# Side-chain replacements in a minibinder against an RTX toxin-activating acyltransferase

This site on the RTX toxin-activating lysine-acyltransferase from Pseudomonadota mixes positively charged arginines with tryptophans and aliphatic side chains. A binder has to cover the greasy surface while accommodating charged groups that water already solvates well. The starting design is a helical minibinder of 65 residues.

Target sequence: MVKQDVYASAGFALELLARSRYHKQYPLNTYFHTEIFPALRRGQSRVYLTEQGVPTAMVTWAWLSEEVQQEVHSTGRALRAAEWTCGDRLFFNDWITPYGNIREVLHDMLHVVFPDTAEATSLRRNQDGSVRRINRWTGINVRRAEQSGAGRSAKGAAA

Starting binder sequence: MKYTLDEMESIFAEILFNGPDELLDKASASLKGLTPDDILFPDSEERKERAKEILEDFFEKYILQ

The two are predicted to dock like this:
């Protein structure tokens, strides 16, 4: 019997990927092996469902070392299996949102799941796999503390 | 006018992650030095109004016409 969490999530990923215009540029078999299953096996994913159990979105993430992060940011290469948990730098690897709900997923990640992260990154790649843009994100608790601290620090530092 | 603020926020976010490259570049330029967090999740009325202005201008220039 296939484990329900991992293989049910793989089925949800398949449903979402089949509807994703962005992800159709990737070979499905390679994509599952390199981008989906490593996250699922580590519990580093979240699937969003309707009340009827229909998947609407999926996000995956990794915890990178400084060295792996620098290499991935410069080259856009896929993570090796061992690299999905090799450090403390949060990296959102994939956003599968064929129904246009990525804002809700991002809100959940930054406000509920990782509200204390000082920095998380994600990539937008060119069609050839190279990096087009690095997006940087901050959890809500850190963002609010930085705004309060920056204002208080600036006033207190003035002498 | 054709899109609600919530729809504009959602579409803008989709463009940043999954949109065509040319729209991505225009959306990135529309941030005017703010982070995507500032546009998508403003945490004060002043920031909400600023984000709304940016989104409306982007949609008028590149989405609606």
């Amino acid at each position: 019997m296939v484990k329900q969490d991992v293989y049910a999530s793989a089925g949800f990923a398949l449903e979402l990927l089949a509807r994703s215009r962005y992800h159709k540029q990737y070979p499905l078999n390679t994509y599952f092996h390199t981008e989906i299953f490593p996250a699922l096996r580590r519990g580093q994913s979240r699937v969003y469902l309707t009340e009827q159990g229909v998947p609407t979105a999926m996000v995956t993430w990794a915890w990178l070392s400084e060295e792996v992060q620098q290499e991935v940011h410069s080259t856009g290469r896929a993570l090796r299996a061992a690299e999905w948990t090799c450090g403390d730098r949060l990296f959102f690897n994939d956003w599968i949102t064929p129904y246009g709900n990525i804002r809700e997923v991002l809100h959940d990640m930054l406000h509920v799941v990782f509200p204390d992260t000082a920095e998380a990154t994600s990539l937008r790649r060119n069609q050839d796999g190279s990096v087009r843009r690095i997006n940087r994100w901050t959890g809500i608790n850190v963002r609010r503390a930085e705004q309060s601290g920056a204002g208080r620090s600036a006033k207190g530092a003035a002498a | 006018m054709k899109y609600t603020l919530d729809e504009m926020e959602s579409i803008f976010a989709e463009i940043l992650f999954n949109g065509p490259d040319e729209l991505l570049d225009k959306a990135s330029a529309s941030l005017k030095g703010l982070t995507p967090d500032d546009i998508l999740f403003p945490d004060s009325e002043e920031r909400k109004e600023r984000a709304k202005e940016i989104l409306e201008d982007f949609f008028e220039k590149y989405i609606l016409q």

All structures and binding effects here are model predictions, so experiments might show something different. Each candidate makes one replacement in the running best, which is initially the starting design.

## Asp25→Thr

Binder Asp25, in helix 2, forms a salt bridge with target Arg132. With threonine here, the prediction is that the variant binds the target worse. Thr25 still hydrogen-bonds to Arg132, and binder Asp43 gains a salt bridge to target Arg143, but these apparently do not repay the lost charge pair. Asp25 stays.

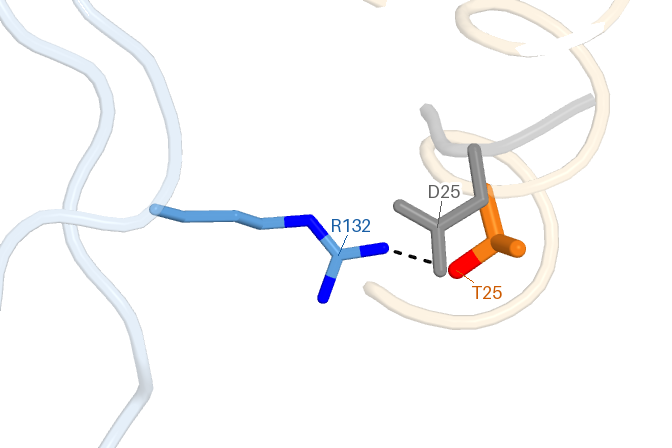
Asp25→Thr beside target Arg132, with the old side chain in gray, the new one in orange and the target in blue. Throughout, dashed lines are the polar contacts of just the one model drawn; the description keeps to bonds found in a majority of the models.

## Glu9→Gln

Binder Glu9, in helix 1, lies against target Arg103 and forms a salt bridge with it. Incorporating Glu9→Gln is predicted to boost affinity greatly. Gln9 keeps the packing and hydrogen-bonds to Arg103. Elsewhere, binder Leu16 gains a backbone hydrogen bond to target Arg124, while binder Glu14 and Asn18 lose their hydrogen bonds to target Thr97. Binder Asp6 already pairs with Arg103, so a neutral amide may relieve crowding of negative charge. This candidate becomes the running best.

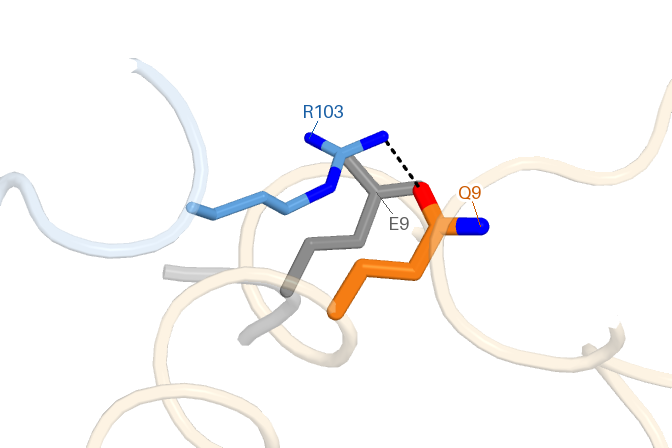
Glu9→Gln beside target Arg103.

## Leu40→Asn

Binder Leu40, in helix 3, hydrogen-bonds through its backbone to target Arg103. The thing to know about Leu40→Asn is that it greatly weakens the modelled interaction. Asn40 keeps that bond and rests against Arg103, while binder Arg47 loses a hydrogen bond to target Gln147. A polar amide is probably a poor match for the nearby target Leu106 and Trp137. Leu40 stays.

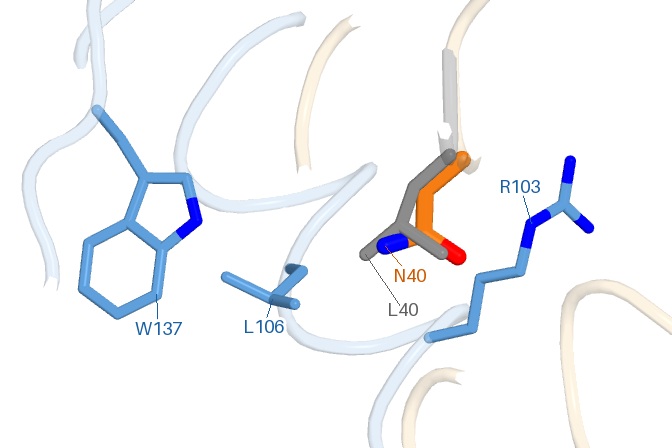
Leu40→Asn with target Arg103, Leu106 and Trp137.

## Leu24→Asp

Binder Leu24, in helix 2, leans against target Arg124 and Arg132. The computed binding call for Leu24→Asp is a gain. Asp24 remains against Arg124 and forms salt bridges with target Arg124, Arg132 and Arg133. The backbones of binder Leu16 and Asp21 also gain hydrogen bonds to this cluster. The likely benefit is that the arginines now meet a polar partner in place of hydrocarbon. Asp24 joins Gln9 in the running best.

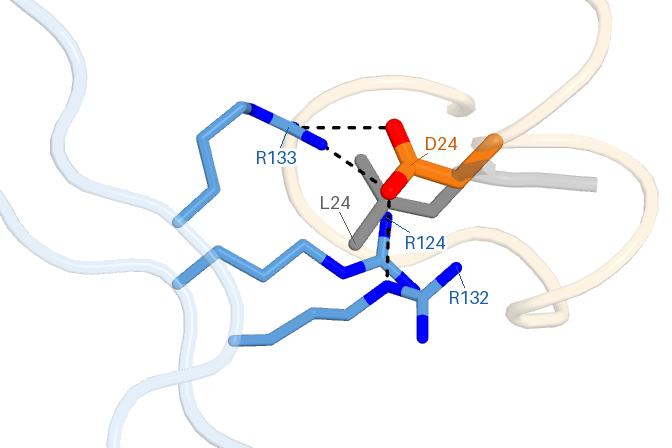
Leu24→Asp with target Arg124, Arg132 and Arg133.

## Ser28→Glu

Binder Ser28, a turn further along helix 2, hydrogen-bonds to target Arg133. The Ser28→Glu variant is expected to bind about as well as the running best. Glu28 lies along Arg133 and forms a salt bridge with it, but binder Asp38 loses its bridge to target Arg143. The changes may offset each other. Ser28 stays.

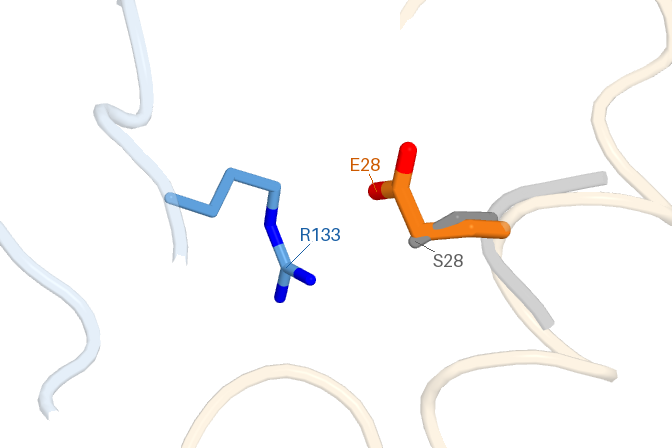
Ser28→Glu beside target Arg133.

## Leu40→Trp

Tryptophan replaces binder Leu40, whose backbone bonds to target Arg103. In the model, this variant behaves as a weaker binder than the running best. Trp40 keeps the bond and presses against target Arg103 and Leu106, while binder Phe17 loses contact with Leu106. The indole may be bulky enough to disturb the neighbouring packing. Leu40 is retained.

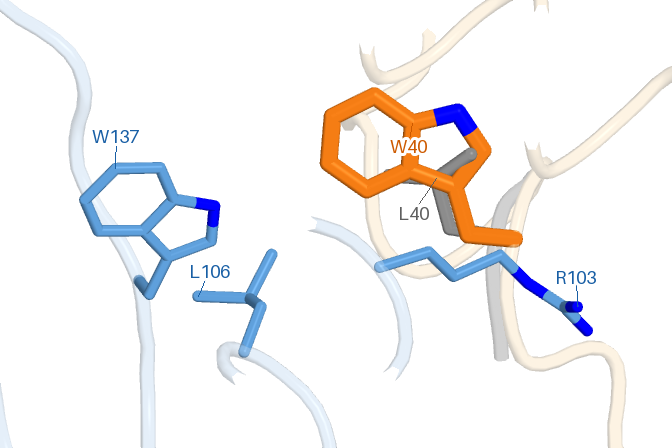
Leu40→Trp with target Arg103, Leu106 and Trp137.

## Leu40→Glu

This candidate puts an acid in place of binder Leu40, at the backbone contact with target Arg103. The prediction here is that it binds the target far worse. No reliable bound arrangement emerges, so there are no new contacts to interpret. One plausible cost is stripping water from a carboxylate beside hydrophobic surface. The running best is unchanged.

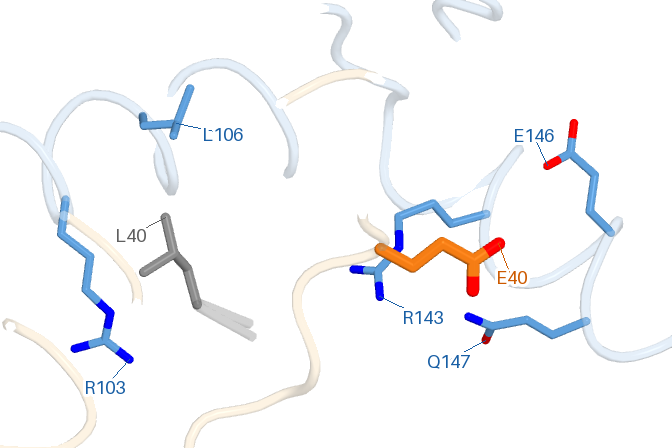
Leu40→Glu laid onto the earlier design's pose, with target Arg103, Leu106, Arg143, Glu146 and Gln147.

## Asp25→Pro

Proline replaces binder Asp25, a salt-bridge partner of target Arg132. Incorporating it is expected to reduce affinity sharply. Pro25 only grazes Arg132, although binder Asp24 now settles against that arginine. Besides removing the charge, proline lacks a backbone amide hydrogen and may distort helix 2. Asp25 stays.

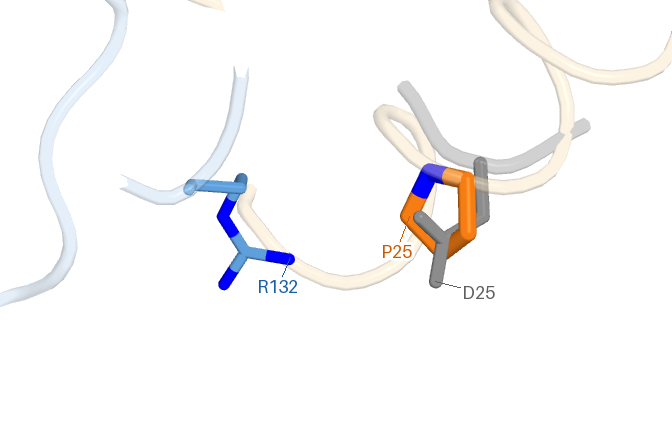
Asp25→Pro beside target Arg132.

## Gln9→Asp

Binder Gln9 rests against target Arg103 and hydrogen-bonds to it. The main point about Gln9→Asp is that it greatly weakens the predicted interaction. Asp9 forms a salt bridge with Arg103, but binder Asp6 loses its own. Gains elsewhere, including a bridge from binder Asp37 to target Arg143, do not compensate. Both acids fare much worse than glutamine here, which suggests competition with Asp6 for the same arginine. Gln9 stays.

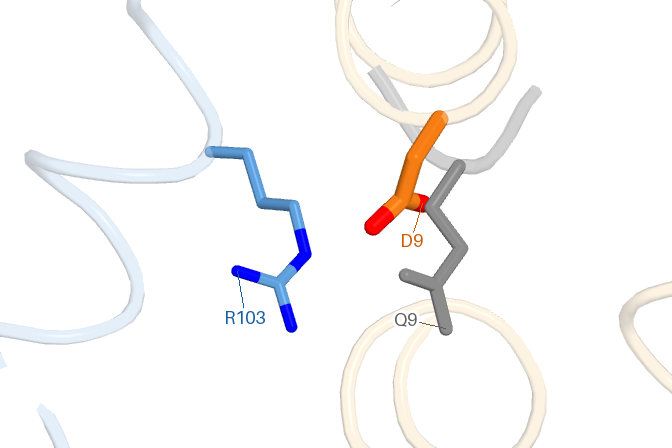
Gln9→Asp beside target Arg103.

## Asp37→Gln

In the running best, binder Asp37 in helix 3 touches target Arg143 without forming a salt bridge. The modelled binding call for Asp37→Gln is a gain. Gln37 fits against target Leu110, Trp137 and Arg143 and hydrogen-bonds to the backbone of target Thr138. Binder Asp43 also gains a salt bridge to Arg143. The longer, neutral side chain seems able to cross hydrophobic surface and reach a polar partner. Gln37 is carried forward with Gln9 and Asp24.

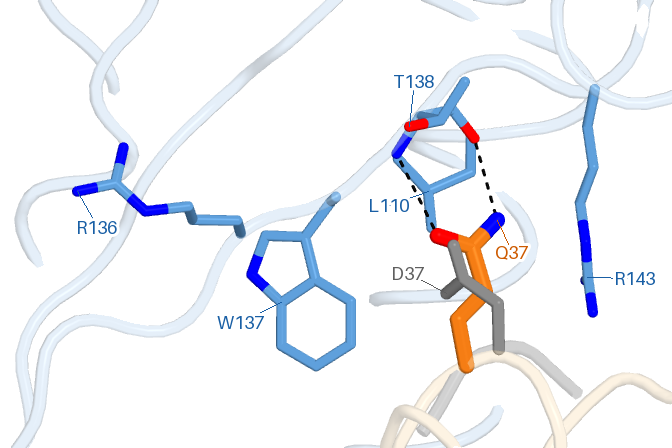
Asp37→Gln with target Leu110, Arg136, Trp137, Thr138 and Arg143.

## Asp24→Glu

Binder Asp24 forms salt bridges with target Arg124, Arg132 and Arg133. By prediction, the Asp24→Glu variant should bind about as well as the running best. Glu24 still bridges to Arg132 and Arg133 but only rests against Arg124. Meanwhile, Arg133 gains a bridge to binder Asp25 and loses its bond to the binder Leu16 backbone. The flexible arginines appear to accommodate either length of acid. Asp24 stays.

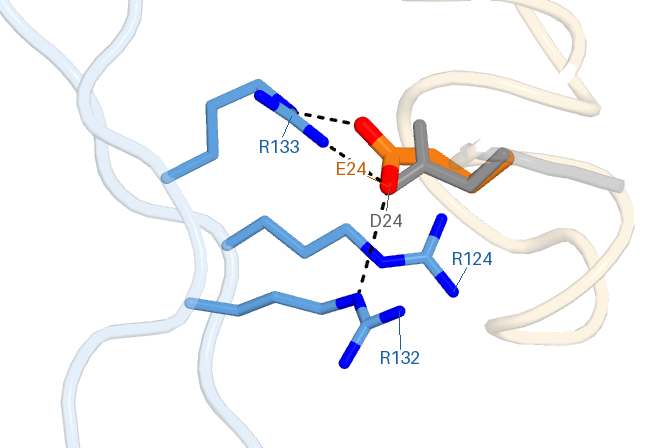
Asp24→Glu with target Arg124, Arg132 and Arg133.

## Leu40→Phe

Phenylalanine replaces binder Leu40, which meets target Arg103 through its backbone. The variant behaves computationally as a binder roughly equivalent to the running best. Phe40 keeps the hydrogen bond and contacts target Arg103, Leu106 and Trp137, while binder Gln37 loses its packing against target Arg143 and binder Asp43 loses its salt bridge there. Taken together, the replacements suggest that position 40 suits a hydrophobic side chain smaller than tryptophan. Leu40 stays.

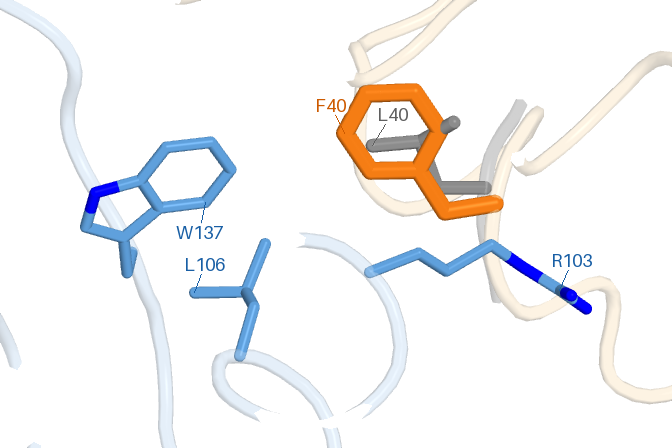
Leu40→Phe with target Arg103, Leu106 and Trp137.

## Asp24→Ser

Serine removes the charge that binder Asp24 presents to target Arg124, Arg132 and Arg133. The upshot is that predicted binding is about the same. Ser24 hydrogen-bonds to Arg124 and Arg133, and binder Asp25 picks up a salt bridge to Arg133. The advantage over leucine therefore probably comes from polarity, with neighbouring acids able to supply the charge. Asp24 is retained.

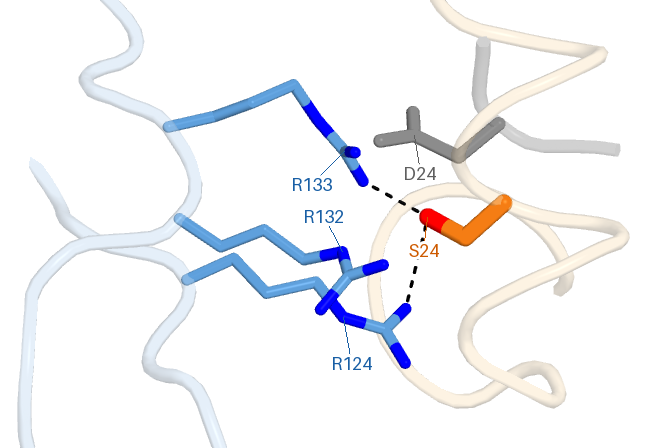
Asp24→Ser with target Arg124, Arg132 and Arg133.

## Phe17→Asp

Binder Phe17, in helix 1, nestles among target Trp95, Ile102, Leu106 and Trp137. Incorporating Phe17→Asp is predicted to leave affinity about unchanged. Asp17 touches only Ile102, and binder Gln37 loses contact with target Leu110. Losing this much hydrophobic packing would normally be costly, and the contacts do not explain the tolerance. Phe17 stays.

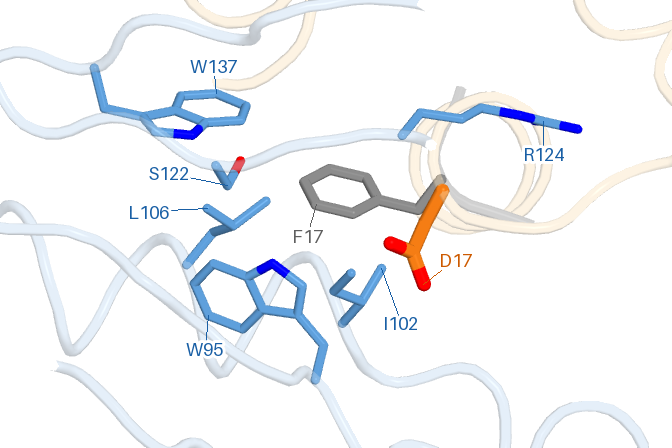
Phe17→Asp with target Trp95, Ile102, Leu106, Ser122, Arg124 and Trp137.

## Arg47→Thr

Binder Arg47, in helix 4, holds its positive charge close to that of target Arg143. The thing to know about Arg47→Thr is that it leaves the computed binding strength essentially alone. Thr47 makes no lasting contact with the target. Any repulsion between the arginines is probably mild, perhaps offset by nearby binder acids. Arg47 stays.

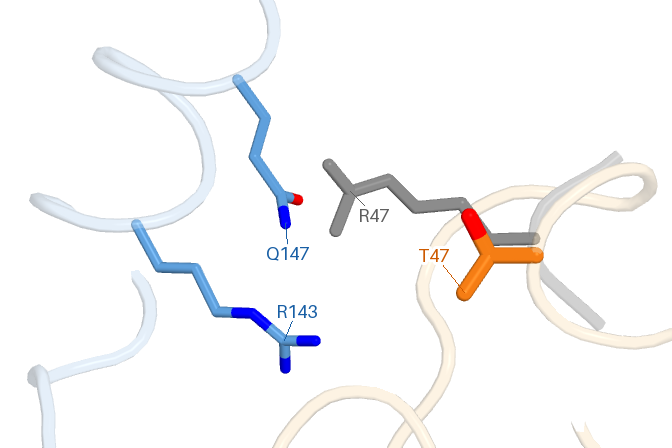
Arg47→Thr with target Arg143 and Gln147.

## Leu16→Asp

Binder Leu16, in helix 1, uses its backbone to hydrogen-bond to target Arg124 and Arg133. The predicted binding call for Leu16→Asp is a large loss. The variant cannot be placed on the target with confidence. Aspartate has the same backbone atoms, so the leucine side chain may be needed to hold this part of the binder in shape, though that is only an inference. Leu16 stays.

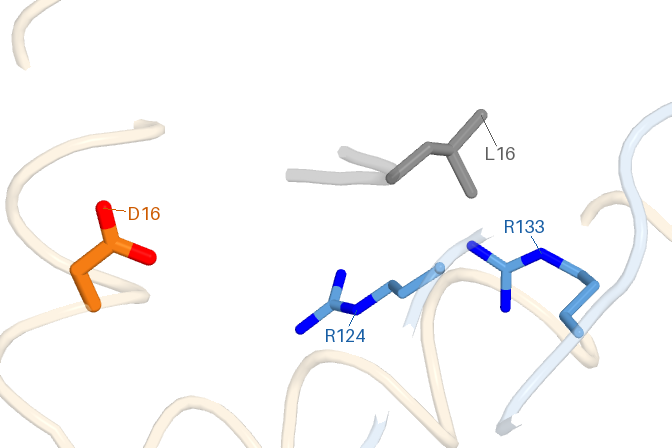
Leu16→Asp laid onto the earlier design's pose, with target Arg124 and Arg133.

## Gln37→His

Binder Gln37 contacts target Leu110, Trp137 and Arg143 and bonds to the backbone of target Thr138. The Gln37→His variant is expected to bind less tightly than the running best. His37 keeps only the contact with Arg143. Its rigid ring probably cannot follow the path that the flexible glutamine takes to the target backbone. Gln37 stays.

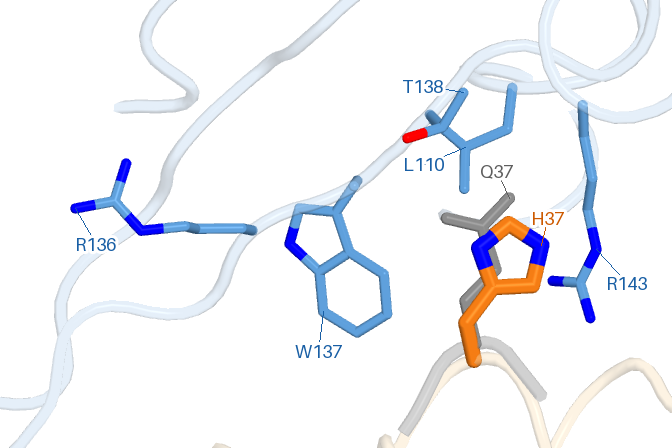
Gln37→His with target Leu110, Arg136, Trp137, Thr138 and Arg143.

## Glu9→Gln, Leu24→Asp and Asp37→Gln together

The best design of the series carries these three replacements. It is predicted to bind far better than the starting design, and its interface is modelled with confidence.

Final binder sequence: MKYTLDEMQSIFAEILFNGPDELDDKASASLKGLTPQDILFPDSEERKERAKEILEDFFEKYILQ

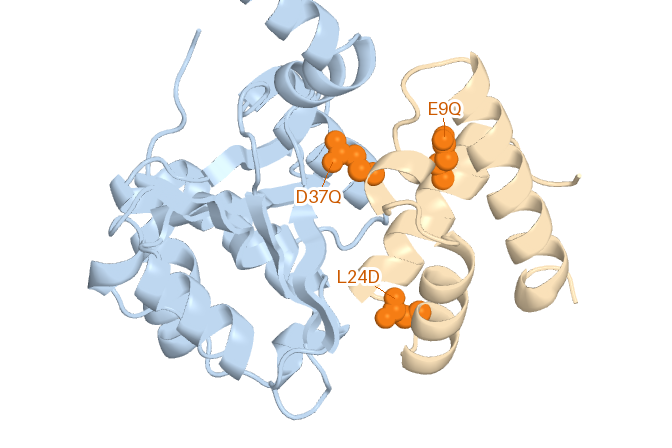
The whole final complex, with the target in pale blue, the binder in pale orange and the side chains that differ from the start as orange spheres.

## What this target wants from a binder

Around target Arg103, the predictions favor a neutral glutamine at binder position 9 alongside the salt bridge from binder Asp6. At target Arg124, Arg132 and Arg133, they favor a polar, acidic face on helix 2. Binder Asp21 and Asp25 supply salt bridges, and aspartate, glutamate and serine serve about equally at position 24. Binder Leu16 is worth keeping even though its contacts run through the backbone.

Across target Leu106, Leu110 and Trp137, the predictions favor glutamine at binder position 37 and leucine or phenylalanine at 40. Binder Pro36 and Phe41 also cover this surface but are not varied. Binder Phe17 packs extensively yet tolerates aspartate, so contacts alone do not establish importance.

The replacements to avoid, by these predictions, are an acid at binder position 9, aspartate at 16, threonine or proline at 25, and asparagine, glutamate or tryptophan at 40. Leucine at 24 and aspartate or histidine at 37 are also less favored. Although the site is rich in arginine, an added acid is no guarantee of tighter predicted binding.